The target is the self-protective colicin-like immunity protein from Paenibacillaceae.

Target sequence: MGERSPKDRLYWLLQLLKNNQINLSVFCDEFHITYDHDLEYDSLTAEEDKLFEELARTASRFSENADDHFMYPNVYTTSEEILKITSNIFNKLNIV

Starting antibody Fv, numbered sequentially along each chain: VH: QVQLQESGPGLVKPSETLSLTCTVSGFSVNFLFWHWVRQAPGKGLEWLGVIYTRGSTLYNTPFTSRLTISVDTSKNQFSLKLSSVTAADTAVYYCARSFFRAFDHWGQGTLVTVSS VL: EIVLTQSPDFQSVTPKEKVTITCRASQSVSRNLHWYQQKPDQSPKLLIKHASELQSGIPSRFSGSGSGTDFTLTINSLEAEDAATYYCQQGKNGIYTFGQGTKLEIK

Computed backbone of the complex, before any changes:
Amino acid sequence: MGERSPKDRLYWLLQLLKNNQINLSVFCDEFHITYDHDLEYDSLTAEEDKLFEELARTASRFSENADDHFMYPNVYTTSEEILKITSNIFNKLNIV
Amino acid sequence: QVQLQESGPGLVKPSETLSLTCTVSGFSVNFLFWHWVRQAPGKGLEWLGVIYTRGSTLYNTPFTSRLTISVDTSKNQFSLKLSSVTAADTAVYYCARSFFRAFDHWGQGTLVTVSS
Amino acid sequence: EIVLTQSPDFQSVTPKEKVTITCRASQSVSRNLHWYQQKPDQSPKLLIKHASELQSGIPSRFSGSGSGTDFTLTINSLEAEDAATYYCQQGKNGIYTFGQGTKLEIK
């Protein structure tokens, strides 16, 4: 099978984001779905799970749509929040 | 505050299509995962299916030929259609939201009776 | 399909006692096991998520434990308002199933 495991897919998405090879909205959707739907949580170390859980939770509410943020303040996440979390992950997990 | 509310006819004739709508307030149906769950009188909970953020669906195996779940983002609603109903489809129908595989918000439920 | 089997089906309980309900999965669900309380004529309410995480607003007398296939919901000093039916649930691979339920009544 040529498909990535859910864990390998999470790392692959992080690599695409770090290298500017994926749109931020697409990254957030795919990261959340992979973590929430597909991932076997036992495949992660405790550090990985803490970092990826935080990112998946934040990504699940990411919106670039101003109407979402206006209608429900403090419910949806911003690009700044995503980039801050992913920058921390890039450093801690040595994402290339 | 997130709220979900089911609406639709409470009585449906056998062989016809059961149609329900869930109206969501306080959160957009464009985010997270949205489900239908039912409970026959005096029985347990039965998951019917889910619609994802990209509009794809996954249905519980017994319902794959009869069930359609759809979303209307302009009204912030998602809907259930169950075709060819029988008395066995009489139940309270719940809409629900999931996050990390747990159902954290539920509608009040609406009883649908299938009867001539 | 992952079958969840709860035990017992029914229990008559005395206030202030410790109550234990079990849920056994036919396959490992890791920590993806969640508990709900349902009172008569009400929708289910999430109590415990991911085996042991207490949902916001739920009293601390509720706790959960287990991983893999064997899970336990504990009520550590039953109150009269805890009379309800309790369900476990899993969602591995996007397919969701519930246990058959455990009904608690007050003696």

All structures here are computed models, and the binding outcomes are predictions drawn from them, not measurements.

Q: In the starting design, heavy Phe100 rests against target Tyr35, Asp36, Glu53, Ala56 and Arg57, while heavy Arg101 hydrogen-bonds to target Asp36 and Leu39 and touches Tyr41. Does Phe100Glu with Arg101Ser leave binding intact?

A: No, predicted binding is severely impaired. The variant has no reliable modelled placement, so its contacts are unknown. Losing both large side chains and adding negative charge near an acidic surface are plausible causes. The starting design remains the template, the best so far, on which the next variant is built.

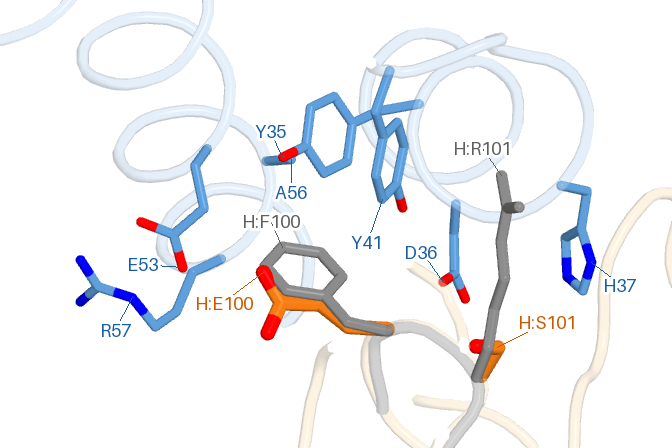
Heavy Phe100Glu and Arg101Ser near target Tyr35, Asp36 and Tyr41, with old side chains gray, new ones orange and target residues blue. The close-ups each come from a single predicted structure, whose polar contacts are dashed; the text follows the consensus of the predictions, so the two can differ.

Q: At the same two positions, does heavy Phe100Lys with Arg101Phe reduce binding to the target?

A: Yes, it is predicted to reduce it greatly, again leaving the binding geometry uncertain. The pair still offers a ring and a positive charge, which suggests that their placement matters.

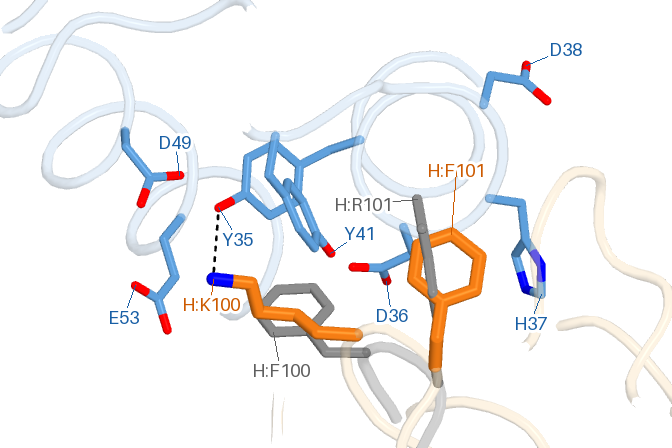
Heavy Phe100Lys and Arg101Phe near target Tyr35, Asp36 and Tyr41.

Q: Heavy Leu32 grazes target His32, Ser60 and Arg61, and heavy Phe33 lies against target His32, Ile33 and Asp36. Does a variant with Leu32Asp and Phe33Leu gain or lose affinity compared with the template?

A: It loses much of its predicted affinity. Heavy Asp32 forms a salt bridge with target Arg61, but heavy Leu33 hardly reaches the target, and heavy Phe100 loses its hold on target Asp36. The new charge pair apparently cannot make up for the looser fit, though either mutation could be responsible.

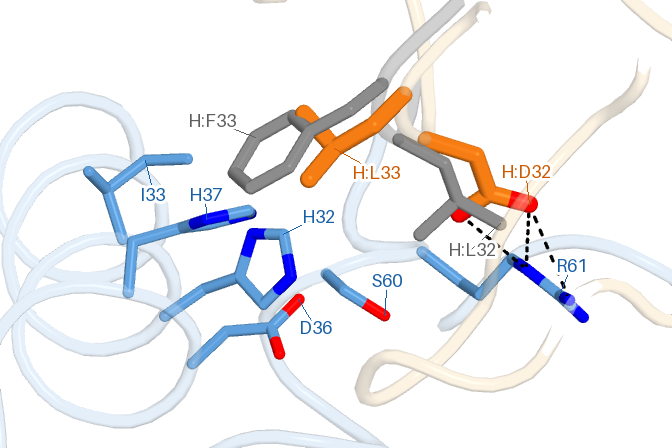
Heavy Leu32Asp and Phe33Leu near target His32, Ile33, Asp36 and Arg61.

Q: Heavy Phe99, in CDR-H3, leans on target Arg57. How is the thermodynamic favourability of binding affected by Phe99Glu?

A: It goes up in the prediction, and this variant becomes the template. Heavy Glu99 forms a salt bridge with target Arg61, and light Arg31 gains bonds to target Tyr35 and Glu53. A carboxylate probably suits this basic patch, where it may also ease repulsion between heavy Arg97 and target Arg61.

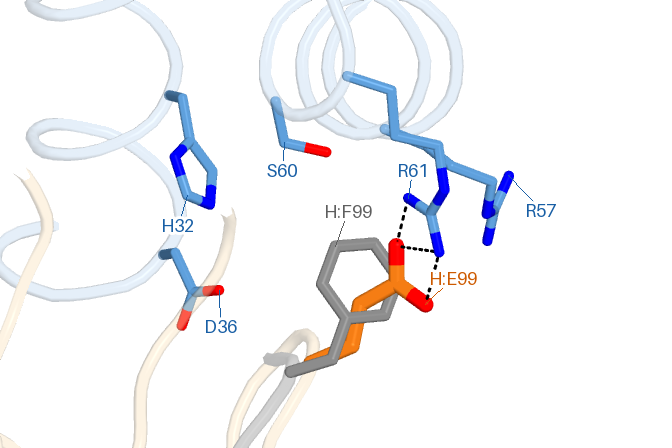
Heavy Phe99Glu beside target Arg57 and Arg61.

Q: Heavy Leu32 only brushes the target, whereas heavy Phe100 sits among the helical residues around target Tyr35 and Ala56. Does Leu32Phe with Phe100Asn leave binding intact?

A: No, modelled binding is far weaker. Heavy Phe32 presses on target Ser60 and Arg61, but heavy Asn100 keeps only the backbone hydrogen bond to target Asp36. The lost aromatic packing is a likely cost, although the two mutations are not separated here.

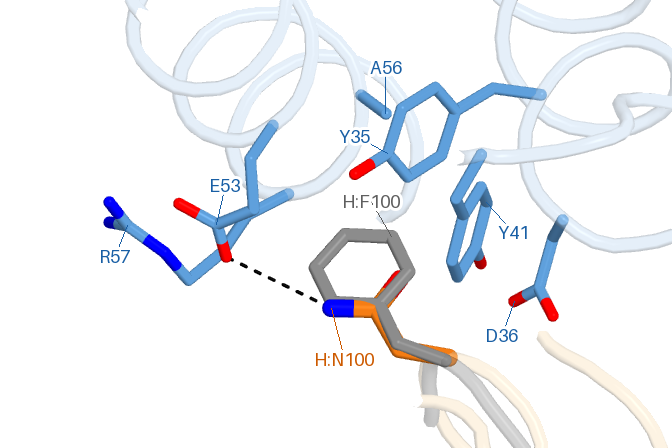
Heavy Phe100Asn among target Tyr35, Asp36, Ala56 and Arg57.

Q: Heavy Leu32 lies just within reach of target Arg61. Does Leu32Asp alone reduce binding?

A: Yes, computed binding drops sharply. Heavy Asp32 pairs with target Arg61, but heavy Phe33, Tyr52 and Phe100 each lose an interaction. The leucine may support the shape of CDR-H1, or stripping water from aspartate may cost more than the salt bridge returns.

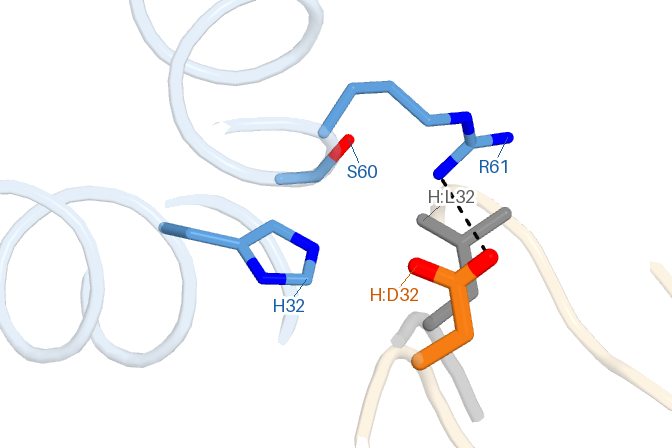
Heavy Leu32Asp near target His32, Ser60 and Arg61.

Q: Heavy Phe33 covers target His32, Ile33 and Asp36. Light Arg31 touches target Tyr41, hydrogen-bonds to Tyr35 and pairs with Asp49 and Glu53. Does combining heavy Phe33Lys and light Arg31Ile gain or lose affinity?

A: It loses predicted affinity. Heavy Lys33 makes a salt bridge to target Asp36 and a hydrogen bond to His37, while light Ile31 retains only the contact with target Tyr41. The new polar bonds seem not to repay what the two mutations remove.

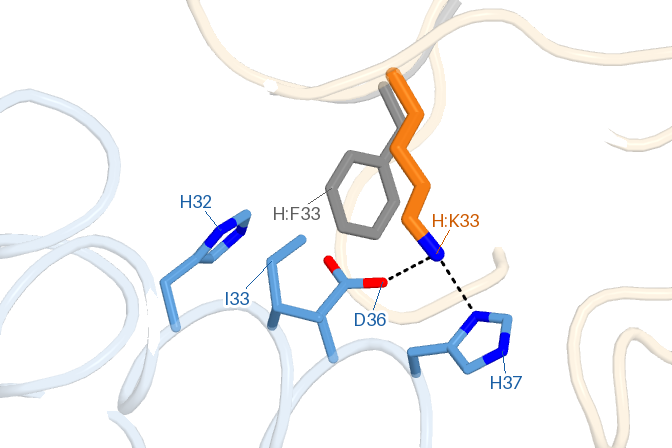
Heavy Phe33Lys near target His32, Ile33, Asp36 and His37.

Q: Light Arg31 still bridges to target Asp49 and Glu53 in the template. How does Arg31Leu affect the favourability of binding?

A: It is essentially unaffected in the model, and the template stays. Light Leu31 makes no lasting contact with the target, so the arginine's bonds probably bring little net benefit. This also points toward heavy Phe33Lys as the costlier mutation in the previous variant.

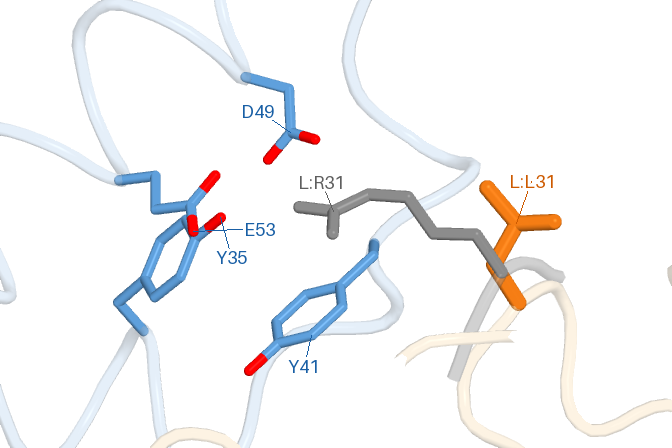
Light Arg31Leu near target Tyr41, Asp49 and Glu53.

Q: Heavy Thr53, in CDR-H2, skims target Asp29, and light Arg31 engages the patch around target Tyr41 and Asp49. Does heavy Thr53Leu with light Arg31Tyr leave binding intact?

A: Yes, and it is predicted to improve it, so both mutations enter the template. Heavy Leu53 settles against target Asp29 and Ile33, and heavy Tyr52 also reaches that isoleucine. Light Tyr31 contacts target Tyr41 and hydrogen-bonds to Asp49. Fuller nonpolar cover of target Ile33 may explain the gain, but this variant alone cannot assign the credit.

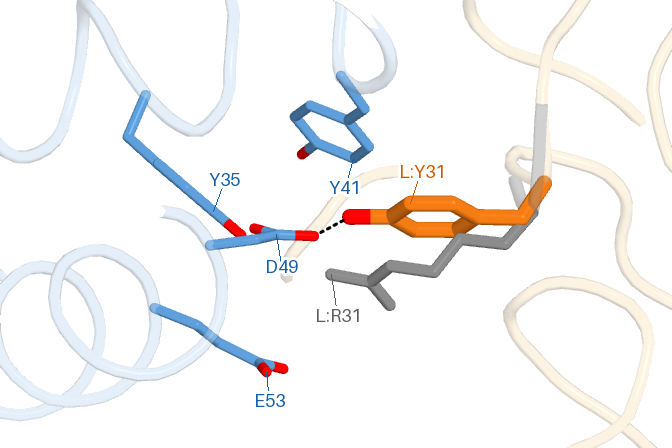
Light Arg31Tyr near target Tyr41 and Asp49.

Q: Heavy Glu99 pairs with target Arg61, and heavy Phe100 fills the space by target Tyr35 and Ala56. Does Glu99Asp with Phe100Ser reduce binding?

A: Yes, a large reduction is predicted. Heavy Asp99 preserves the salt bridge, but heavy Ser100 makes only glancing contact with target Asp36 and Glu53. The missing ring is the likelier cause, though the shorter acid may contribute.

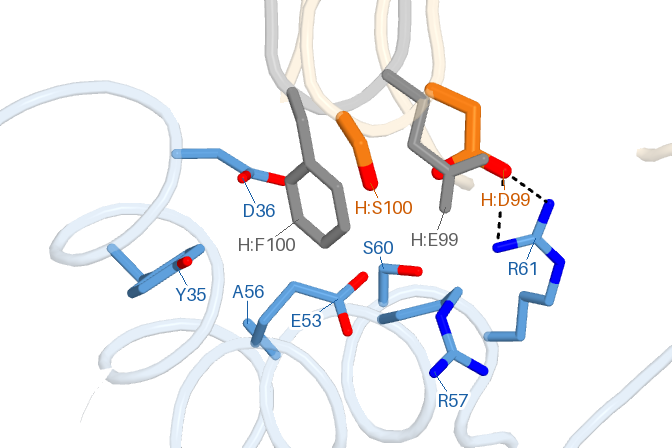
Heavy Glu99Asp and Phe100Ser near target Asp36, Glu53 and Arg61.

Q: The ring of heavy Phe100 meets target Tyr35, Asp36, Glu53, Ala56 and Arg57. Does the Phe100Tyr variant gain or lose affinity compared with the template?

A: It loses a great deal of computed affinity. Heavy Tyr100 keeps the same neighbours and adds hydrogen bonds to the backbone of target Glu53 and Arg57, while heavy Arg101 and light Tyr31 give up some interactions. The contacts do not readily explain so large a loss; perhaps the site accommodates a hydroxyl poorly.

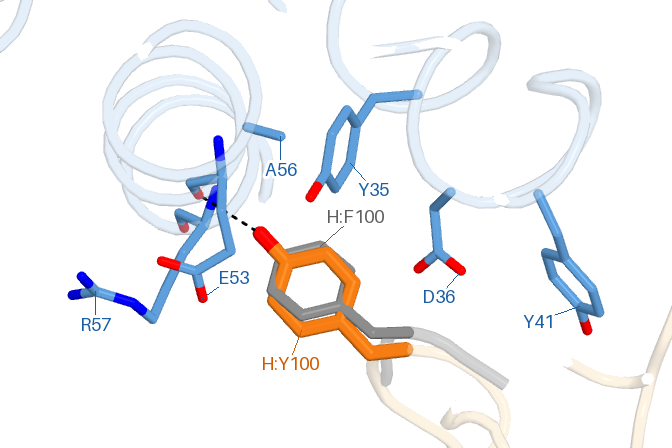
Heavy Phe100Tyr among target Tyr35, Glu53, Ala56 and Arg57.

Q: With heavy Phe100 still in that site, how is the thermodynamic favourability of binding affected by Phe100Trp?

A: It is predicted to go down steeply. Heavy Trp100 keeps most of the contacts, trading target Glu53 for His32, which hardly accounts for the drop. Together with the tyrosine result, this suggests a space closely matched to phenylalanine.

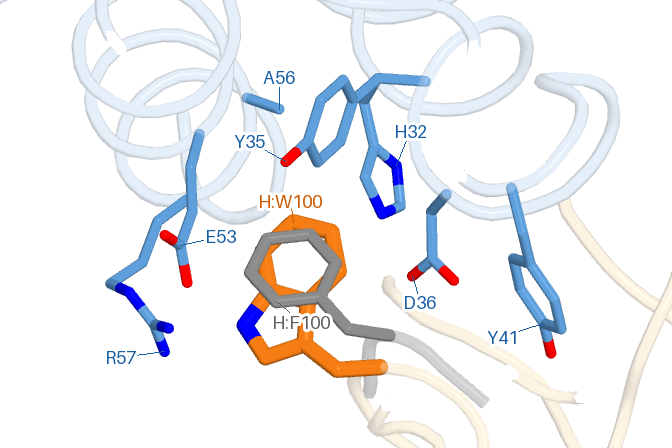
Heavy Phe100Trp among target His32, Tyr35, Glu53 and Ala56.

Q: Heavy Ser28 makes a backbone hydrogen bond to target Tyr76, and heavy Phe33 now spans target His32, Ile33, Asp36 and His37. Does Ser28Tyr with Phe33Ala leave binding intact?

A: No, expected binding is badly impaired. Heavy Tyr28 keeps the hydrogen bond and spreads over target Asp68, Met71, Tyr72 and Tyr76, but heavy Ala33 has no stable contact. Extra packing at one spot probably cannot replace the ring lost at the other.

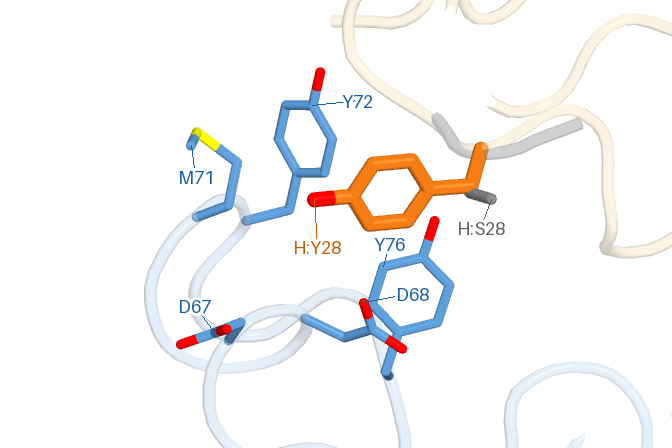
Heavy Ser28Tyr near target Asp68, Met71, Tyr72 and Tyr76.

Q: Light Tyr31 contacts target Tyr41 and Asp49, while light Gly94, in CDR-L3, scarcely meets target His37. Does Tyr31Arg with Gly94Lys reduce binding?

A: No, predicted binding holds, and the template is unchanged. Light Arg31 pairs with target Asp49, and light Lys94 lies along target His37 and pairs with Asp38. These salt bridges may only just repay the cost of taking their charges out of water.

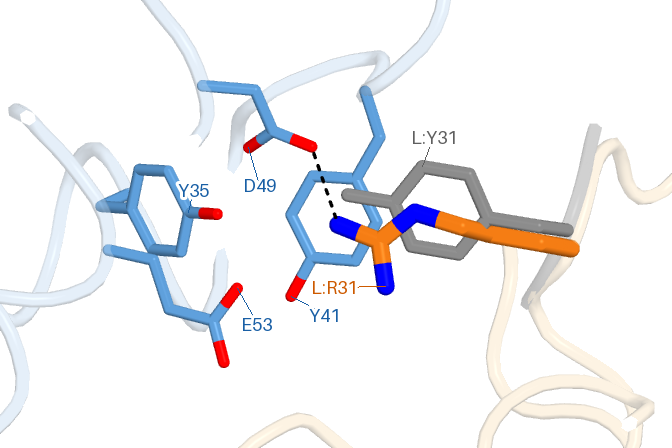
Light Tyr31Arg near target Tyr41 and Asp49.

Q: Light Tyr31 hydrogen-bonds to target Asp49 in the template. Does a variant with only Tyr31Arg gain or lose affinity?

A: Neither; modelled affinity is conserved, and the template keeps its tyrosine. Light Arg31 still touches target Tyr41 and forms a salt bridge with Asp49. The two side chains appear interchangeable, which implies that heavy Thr53Leu supplies the earlier gain.

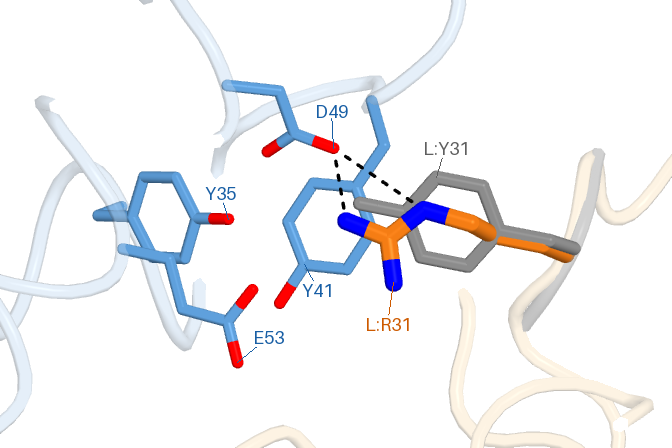
Light Tyr31Arg with target Tyr35, Tyr41, Asp49 and Glu53.

Q: Heavy Glu99 holds a salt bridge to target Arg61. What does Glu99Arg do to the favourability of binding?

A: It goes far down in the prediction. Heavy Arg99 lies against target Arg57, bringing its positive charge close to both that residue and target Arg61. Repulsion in place of attraction is the likely reason, consistent with glutamate outperforming phenylalanine here.

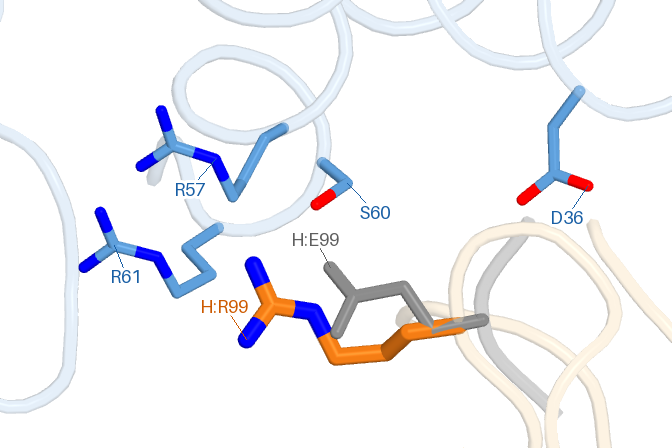
Heavy Glu99Arg beside target Arg57 and Arg61.

Q: Heavy Phe31 touches target Arg61, Ser63, Asp68 and Tyr76, and light Tyr31 meets target Tyr41 and Asp49. Does heavy Phe31Ile with light Tyr31Arg leave binding intact?

A: Yes, and computed binding improves, making this variant the template. Heavy Ile31 contacts just target Arg61 and Tyr76, while heavy Ser28 now nestles against target Tyr72 and Tyr76. Light Arg31 again pairs with target Asp49. Since the light mutation is neutral alone, heavy Phe31Ile probably brings the gain, perhaps because a smaller side chain lets CDR-H1 settle against the target's loop.

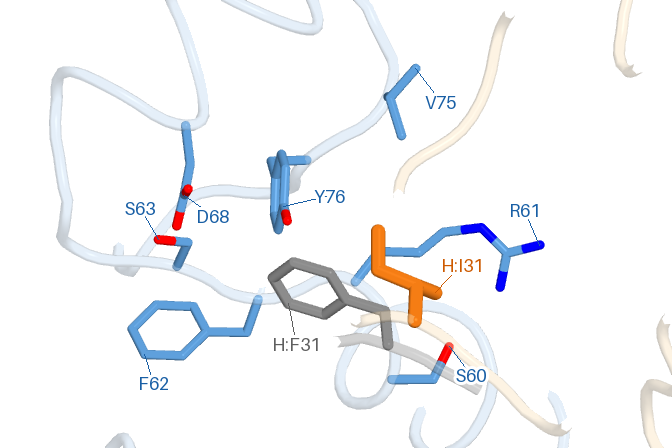
Heavy Phe31Ile near target Arg61, Ser63, Asp68 and Tyr76.

Q: Heavy Asn30 grazes target Tyr76, and heavy Phe33 lies across target His32, Ile33, Asp36 and His37. Does Asn30Leu with Phe33Pro reduce binding?

A: Yes, it greatly reduces predicted binding, so neither mutation is kept. Heavy Leu30 finds no consistent partner, and heavy Pro33 only brushes target Asp36. Loss of the ring is again the likely cause, and proline may also distort the backbone.

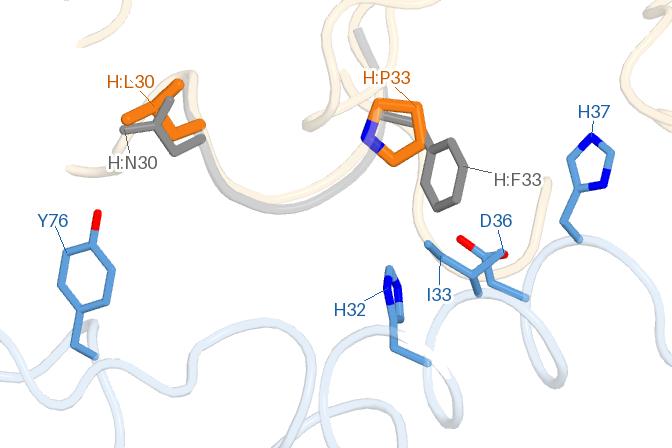
Heavy Asn30Leu and Phe33Pro near target Ile33, Asp36 and Tyr76.

Q: Which design is best overall?

A: It is the last template, predicted to bind far better than the start. It carries heavy Phe31Ile, Thr53Leu and Phe99Glu, with light position 31 back at its original arginine.

Final sequence: VH: QVQLQESGPGLVKPSETLSLTCTVSGFSVNILFWHWVRQAPGKGLEWLGVIYLRGSTLYNTPFTSRLTISVDTSKNQFSLKLSSVTAADTAVYYCARSEFRAFDHWGQGTLVTVSS VL: EIVLTQSPDFQSVTPKEKVTITCRASQSVSRNLHWYQQKPDQSPKLLIKHASELQSGIPSRFSGSGSGTDFTLTINSLEAEDAATYYCQQGKNGIYTFGQGTKLEIK

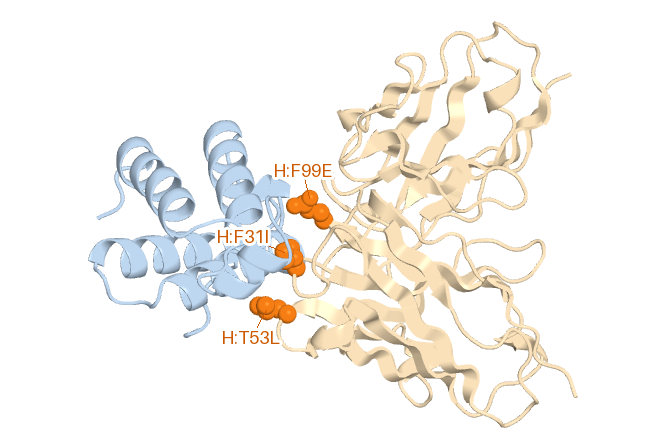
The final complex, with the target pale blue, the binder pale orange and side chains that differ from the start as orange spheres.

Q: What does this target want from a binder?

A: The predictions favour phenylalanine at heavy 100, seated between the target helices bearing Tyr35 and Ala56, where even tyrosine and tryptophan fare poorly. They also favour keeping heavy Phe33 over target His32, Ile33, Asp36 and His37, and heavy Arg101 bonded to the backbone of target Asp36 and Leu39, although those two positions are only tested in paired mutations.

Around that core, the models prefer glutamate at heavy 99 facing target Arg61, a nonpolar leucine at heavy 53 against target Ile33, and a compact isoleucine at heavy 31 beside target Tyr76. Light 31 is permissive, with arginine, leucine and tyrosine giving similar predicted binding.

The predictions argue against a positive charge at heavy 99, aspartate in place of heavy Leu32, and trading well-fitted rings for polar bonds. An added salt bridge can accompany a gain, a loss or no change in predicted affinity, so it is best judged together with the packing around it.